# Side-chain requirements of a nanobody against the NrdR ATP-cone domain

The target was the ATP-cone domain of the transcriptional repressor NrdR from Salmonella paratyphi B: PRVIKSNDVREPFNEDKLRSGMLRALEKRPVSADDVEMALNHIKSQLRATGEREVPSKMIGNLVMEQLKKLDKVAYIRFASVYRSFEDIKD

The starting binder was a nanobody (VHH) of 117 residues: QLQLVESGGGLVQAGGSMRLSCAASGFSSDGLMGWHRQAPGKQRELVAKIRGGRTSYDDSVKGRFTISRDNTKNTVYLQMNSLKVEDTAVYYCAALEEDDYVPREYWGQGTQVTVSS

Computed backbone of the complex, before any changes:
Amino acid sequence: PRVIKSNDVREPFNEDKLRSGMLRALEKRPVSADDVEMALNHIKSQLRATGEREVPSKMIGNLVMEQLKKLDKVAYIRFASVYRSFEDIKD
Amino acid sequence: QLQLVESGGGLVQAGGSMRLSCAASGFSSDGLMGWHRQAPGKQRELVAKIRGGRTSYDDSVKGRFTISRDNTKNTVYLQMNSLKVEDTAVYYCAALEEDDYVPREYWGQGTQVTVSS
Repeated sequence: PRVIKSNDVREPFNEDKLRSGMLRALEKRPVSADDVEMALNHIKSQLRATGEREVPSKMIGNLVMEQLKKLDKVAYIRFASVYRSFEDIKD
Repeated sequence: QLQLVESGGGLVQAGGSMRLSCAASGFSSDGLMGWHRQAPGKQRELVAKIRGGRTSYDDSVKGRFTISRDNTKNTVYLQMNSLKVEDTAVYYCAALEEDDYVPREYWGQGTQVTVSS
């Protein structure tokens, strides 16, 4: 599918970008490359299952959060904390 | 690649003013940017953040510090007035890039601010 970015620009889904992001989020954590690839494949399957031609980038971020929770609790907490810290600016 | 470069730090007397700059390159959105500081022996703490036209400040600097952004220059500023010795710290510029599927925080190298009495 195509990805709708935060600036409303569309781009093709980029698997290498997803892989790099996940590896960065799991840096120095006890998670094998095989487990990361399995999680990446699961996210791709979930995107195909939506049947949508275009998906918002936030949806991909949510799928990543779900996979990080399964892979490593410390990485998940760190990711969620960073995300919420920057999202707290309201109004 | 997004890159943050701070400038403007140095030595200043208590009660004085100083303006920090953070030039961002490769940053492609109106994303969240901010300033953090770390005093000797203490944990890094948020000082101010800006997203679009909205700003937020830590209570310890409210009324004295002003964060602003010049989108034409991709630069974020921290105007620091009425400086106190307890403001002495390394100040770090930070940004959150949300367009990479997995949000990534970016940090500058830091700039030293020393407030003498």

Residues are numbered sequentially along each chain, not by an antibody scheme. The site was largely helical, with strands and loops also contributing. In the starting model, the binder's CDR3 placed Y101 among target V3, F13, L18 and I60, V102 against target G21, V64 and F79, and P103 against target F79 and Y83. CDR1 and CDR2 met the target's C-terminal stretch at F86, I89 and D91.

All structures and binding outcomes described here were computed predictions, not measurements. Each candidate was made from the best design so far and compared with it.

## The CDR3 loop and the helical face

The first candidate combined D99E and P103L, and was predicted to bind the target far more tightly than the starting design. Binder D99 had touched target K5 and hydrogen-bonded to S6, whereas the longer glutamate formed a salt bridge with target R24. Leucine at 103 left target F79, lay against V82, Y83 and F86, and made a backbone hydrogen bond to Y83, plausibly helped by the amide hydrogen that proline lacks. The pose shifted, and binder R51 gained a hydrogen bond to the backbone of target F86. Neither substitution could be credited alone, and both were carried forward.

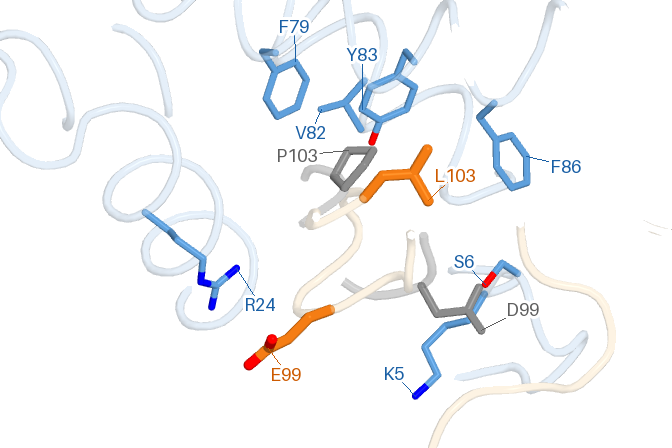
D99E and P103L with target K5, S6, R24, F79, V82, Y83 and F86, showing old side chains in gray, new ones in orange and target residues in blue. The close-ups each come from a single predicted structure, whose polar contacts are dashed; the text follows the consensus of the predictions, so the two can differ.

As a result of I50V and D100Y together, predicted affinity fell sharply. Binder position 50 only grazed target I89 with either side chain. Binder D100 had rested on target K17 and paired with R24; tyrosine spread across K17, S20, G21 and R24 without that salt bridge, and binder E99 lost its packing against R24. The ring may have crowded this helix, although its effect was not separated from that of I50V.

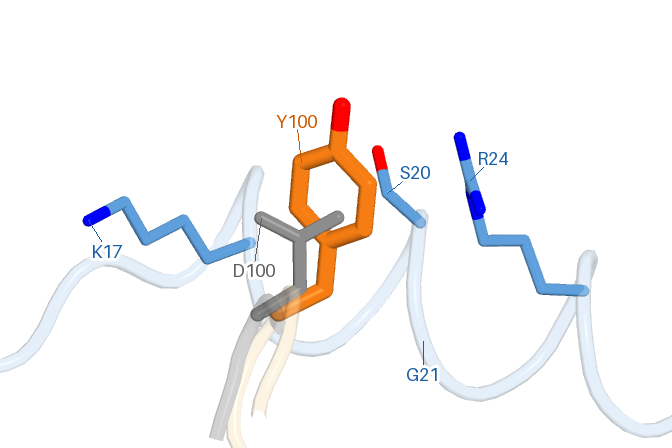
D100Y beside target K17, S20, G21 and R24.

The D100G variant's engagement with the target was predicted to weaken. Glycine gave up the salt bridge to target R24 and scarcely reached K5 and K17, while binder L103 lost contact with target V82. In this design, a side chain at 100 appeared to help seat the loop.

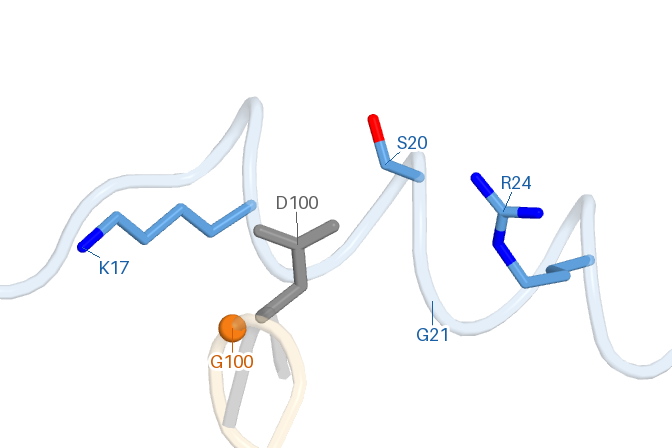
D100G beside target K17, S20, G21 and R24.

Applied to the best design so far, Y101G strongly disfavored modelled binding. The tyrosine had contacted target V3, E11, F13, N14, K17, L18 and I60, with hydrogen bonds to E11 and the backbone of P12 and N14. Without it, the binder could not be placed reliably. The residue probably served as an anchor, combining a large nonpolar surface with directional polar bonds.

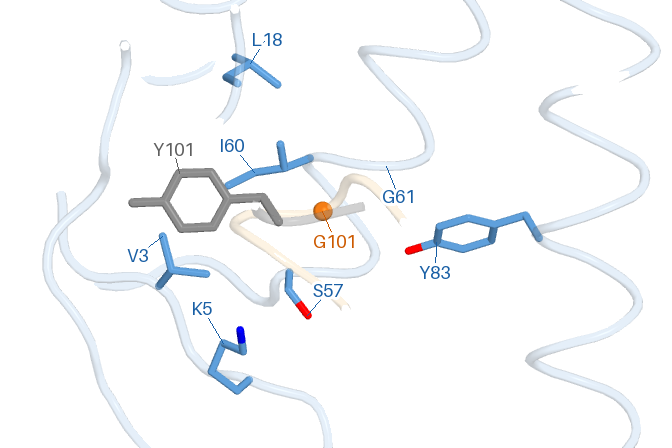
Y101G amid target V3, K5, L18, S57, I60, G61 and Y83.

## The target's C-terminal stretch and the surroundings of R24

Upon R54V, the complex was predicted to form about as readily as before. This CDR2 arginine had lain against target D91, and valine touched I89, K90 and D91. The wider contact brought no evident advantage, which suggested a tolerant edge of the interface, and arginine was retained.

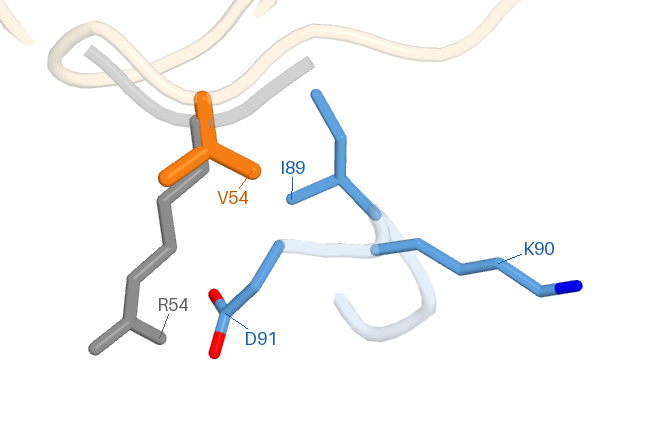
R54V beside target I89, K90 and D91.

In predicted binding, the R104G variant was severely impaired. Binder R104 had rested against target R24 despite their like charges, so its removal might have relieved repulsion, but the glycine variant yielded no dependable binding geometry. Lost packing, or greater flexibility in CDR3, may have outweighed any electrostatic relief.

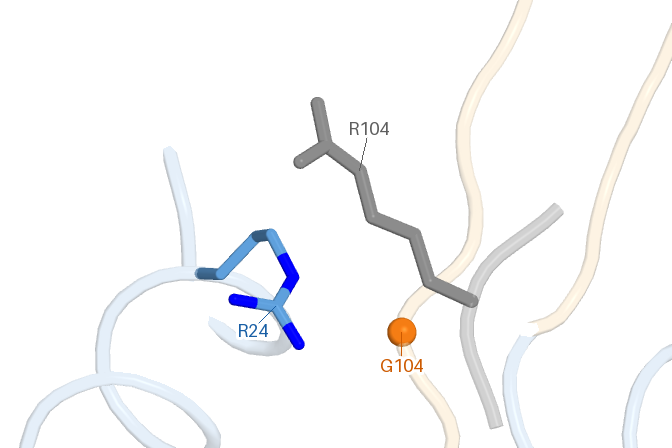
R104G opposite target R24.

With D100N, the binder was expected to hold the target about as tightly as the best design so far. Asparagine, similar to aspartate in size but neutral, stayed against target K17 and lost the salt bridge to R24, and binder E99 also lost its packing on that arginine. The charge at 100 therefore seemed dispensable, though the substitution was not adopted.

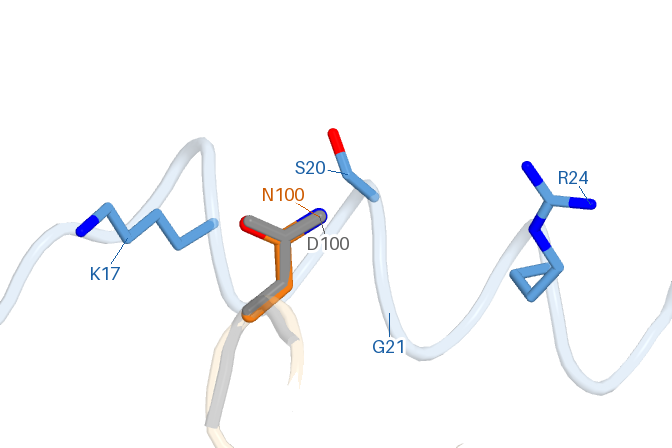
D100N beside target K17, S20, G21 and R24.

As a result of S56K, computed affinity increased. Serine at this CDR2 position had only brushed target I89, lysine made similarly marginal contact with D88 and I89, and binder E98 lost a hydrogen bond to target S6. These contacts did not explain the gain, although a positive charge near the acidic target D88 may have helped. S56K was carried forward.

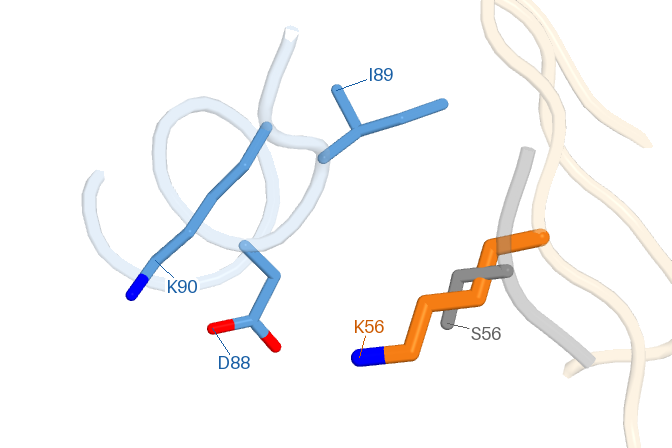
S56K near target D88, I89 and K90.

## CDR3 along the target helices

The L96I variant's engagement with the target was predicted to strengthen. Leucine had contacted target V82 and F86; isoleucine kept both and added S85. Binder K49 gained a hydrogen bond to the backbone of target D88, while binder L103 lost contact with target V82. Branching closer to the backbone may have fitted this end of the helix more snugly, and L96I joined the best design so far.

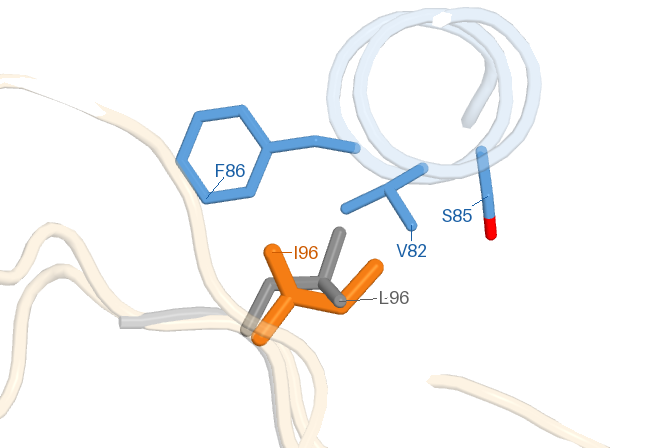
L96I against target V82, S85 and F86.

Upon E99D and L103P, which restored the starting residues, the modelled complex formed far less readily. Aspartate abandoned the salt bridge with target R24 and returned to K5 and S6. Proline still touched target Y83 but lost the backbone hydrogen bond to it and the contact with F86, and binder R51 no longer bonded to the F86 backbone. The glutamate and leucine thus still mattered as a pair with K56 and I96 present in the binder, but their separate shares remained unknown.

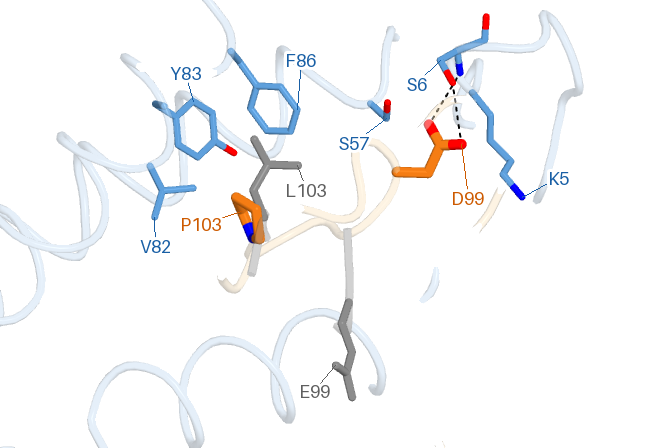
E99D and L103P, with the old binder laid onto the new pose, beside target K5, S6, S57, V82, Y83 and F86.

Applied to the best design so far, R104F was neutral for predicted binding. Phenylalanine lay against target G21, R24 and A25 and removed the pairing of like charges, while binder D100 exchanged its salt bridge to target R24 for a hydrogen bond to S20. Taken with the glycine result, this suggested that position 104 needed bulk more than charge. Arginine stayed in place.

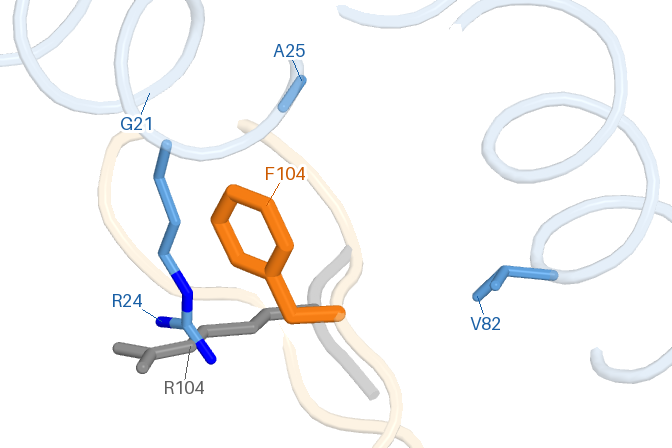
R104F with target G21, R24, A25 and V82.

In computed binding, the V102L variant was essentially unchanged. Leucine preserved the valine's contacts with target G21, V64 and F79 and also reached I60. This nonpolar patch apparently had room for another carbon without rewarding it, and valine was kept.

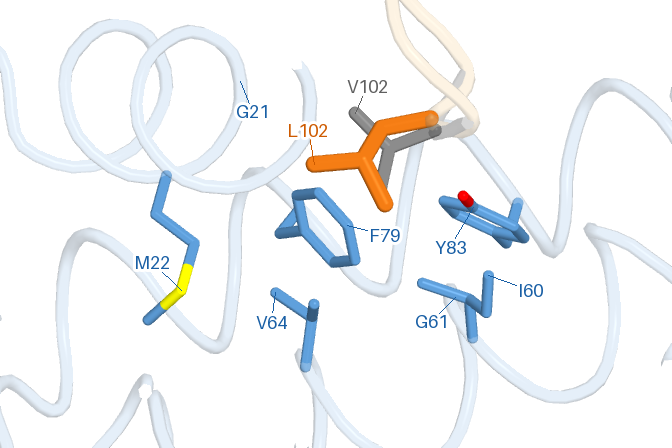
V102L among target G21, M22, I60, G61, V64, F79 and Y83.

When D100G was tried again, now on the binder carrying K56 and I96, the candidate was predicted to bind about as tightly as the best design so far. Glycine again lost the salt bridge with target R24 and made only glancing contact with K5 and K17, and binder V102 drew away from target V64. The contacts did not show why the earlier penalty had vanished; the intervening substitutions may have reduced the reliance on this side chain. Aspartate was retained.

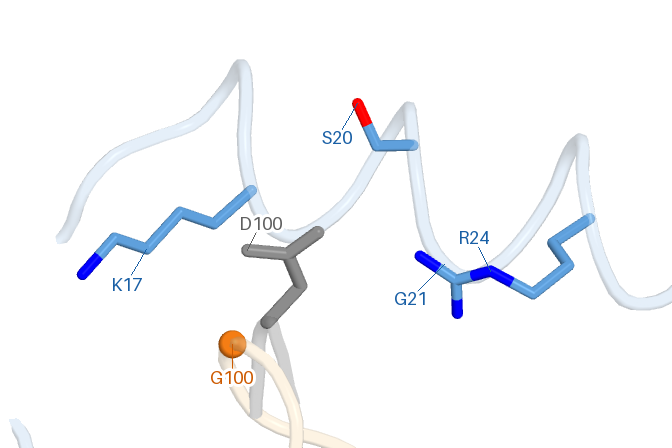
D100G with target K17, S20, G21 and R24.

## The surfaces around target S57 and F86

As a result of L103W, predicted affinity dropped steeply. Tryptophan kept the leucine's contacts with target Y83 and F86 and extended to S57, G61 and F79, but lost the backbone hydrogen bond to Y83. Binder K49 and E98 also lost their bonds to the backbone of target D88 and S6, respectively, although each gained a salt bridge. The large indole probably displaced the loop enough to cost more than the added contact returned.

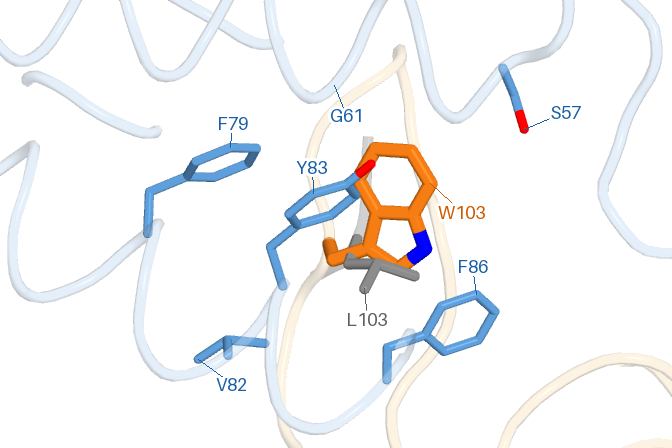
L103W among target S57, G61, F79, V82, Y83 and F86.

For the variant combining I96A and E98D, engagement with the target was predicted to fade markedly. Alanine reached target F86 but no longer V82 or S85. Aspartate still hydrogen-bonded to target S6 and S57 but lacked the glutamate's packing against K5 and S6. Binder E99 meanwhile turned from target R24 to pair with K5 and K17. Either shortened side chain, or both, could have loosened the fit.

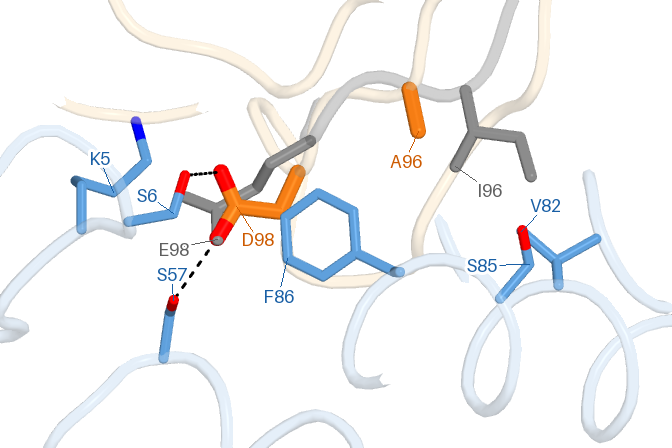
I96A and E98D with target K5, S6, S57, V82, S85 and F86.

Applied to the best design so far, E98R heavily disfavored computed binding. Glutamate had lain along target K5 and S6, hydrogen-bonding to the S6 backbone and to S57. Arginine instead lay against target S57 and K58 and bonded to Y83, while binder Y101 lost its hydrogen bond and packing with target E11. A long cation probably suited this lysine-flanked region poorly and may have disturbed the tyrosine anchor.

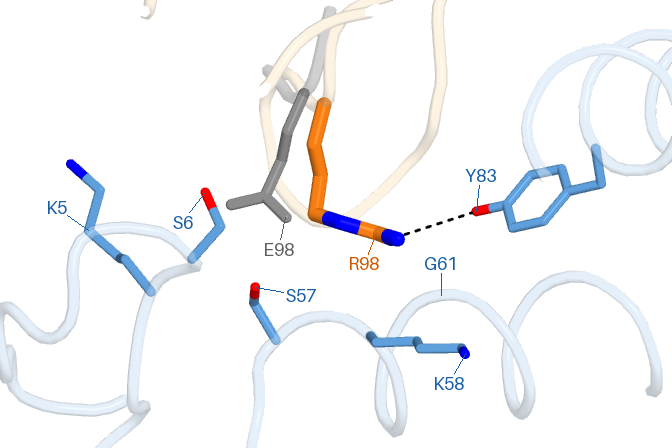
E98R among target K5, S6, S57, K58, G61 and Y83.

Upon L32M and L103W, the complex was predicted to form much less readily. Methionine in CDR1 added target S85 to the leucine's contact with F86. Tryptophan again reached target S57 and F79 and lost the backbone hydrogen bond to Y83. Because L103W alone had incurred a large penalty, it was the likelier cause, and L32M did not rescue it.

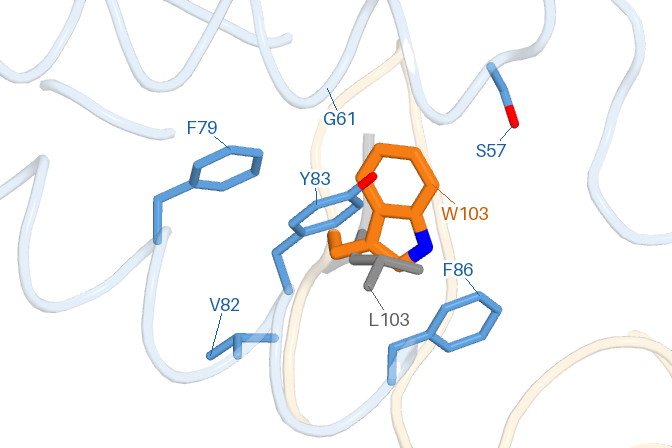
L103W with target S57, G61, F79, V82, Y83 and F86.

## The interface as a whole

The best design overall carried S56K, L96I, D99E and P103L, and was predicted to bind far better than the starting nanobody. Its interface was modelled with confidence and included a salt bridge between binder K56 and target D88.

Its sequence was: QLQLVESGGGLVQAGGSMRLSCAASGFSSDGLMGWHRQAPGKQRELVAKIRGGRTKYDDSVKGRFTISRDNTKNTVYLQMNSLKVEDTAVYYCAAIEEEDYVLREYWGQGTQVTVSS

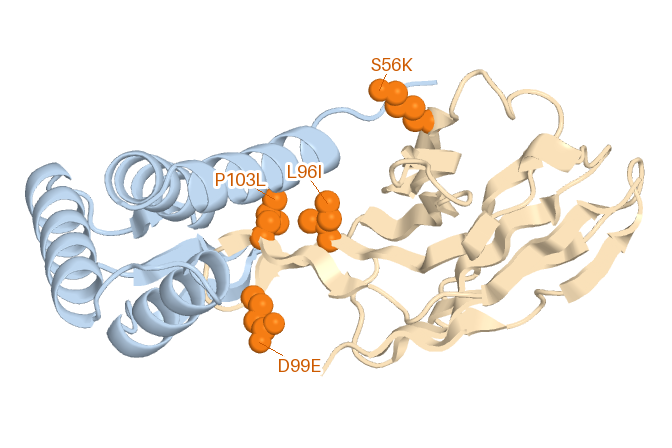
The whole final complex, with the target in pale blue, the binder in pale orange and the side chains that differ from the start as orange spheres.

The predictions favored an interface carried mainly by CDR3. They called for tyrosine at binder position 101, among target V3, F13, L18 and I60, and for medium-sized aliphatic residues along the target helix spanning V82 to F86, with isoleucine at 96 and leucine at 103. That leucine was favored together with glutamate at 99, facing target R24. Glutamate at 98 suited target K5, S6 and S57, a bulky arginine or phenylalanine served at 104, and lysine at 56 in CDR2 helped near target D88.

The binder tolerated valine at 54, leucine at 102 and asparagine at 100, whereas the effect of glycine at 100 depended on the rest of the design. The predictions disfavored glycine at 101 or 104, tryptophan at 103 and arginine at 98, as well as the pairs I50V with D100Y, I96A with E98D, and E99D with L103P. Overall, they favored side chains that fitted the site and preserved its backbone hydrogen bonds over those that merely touched more of the target.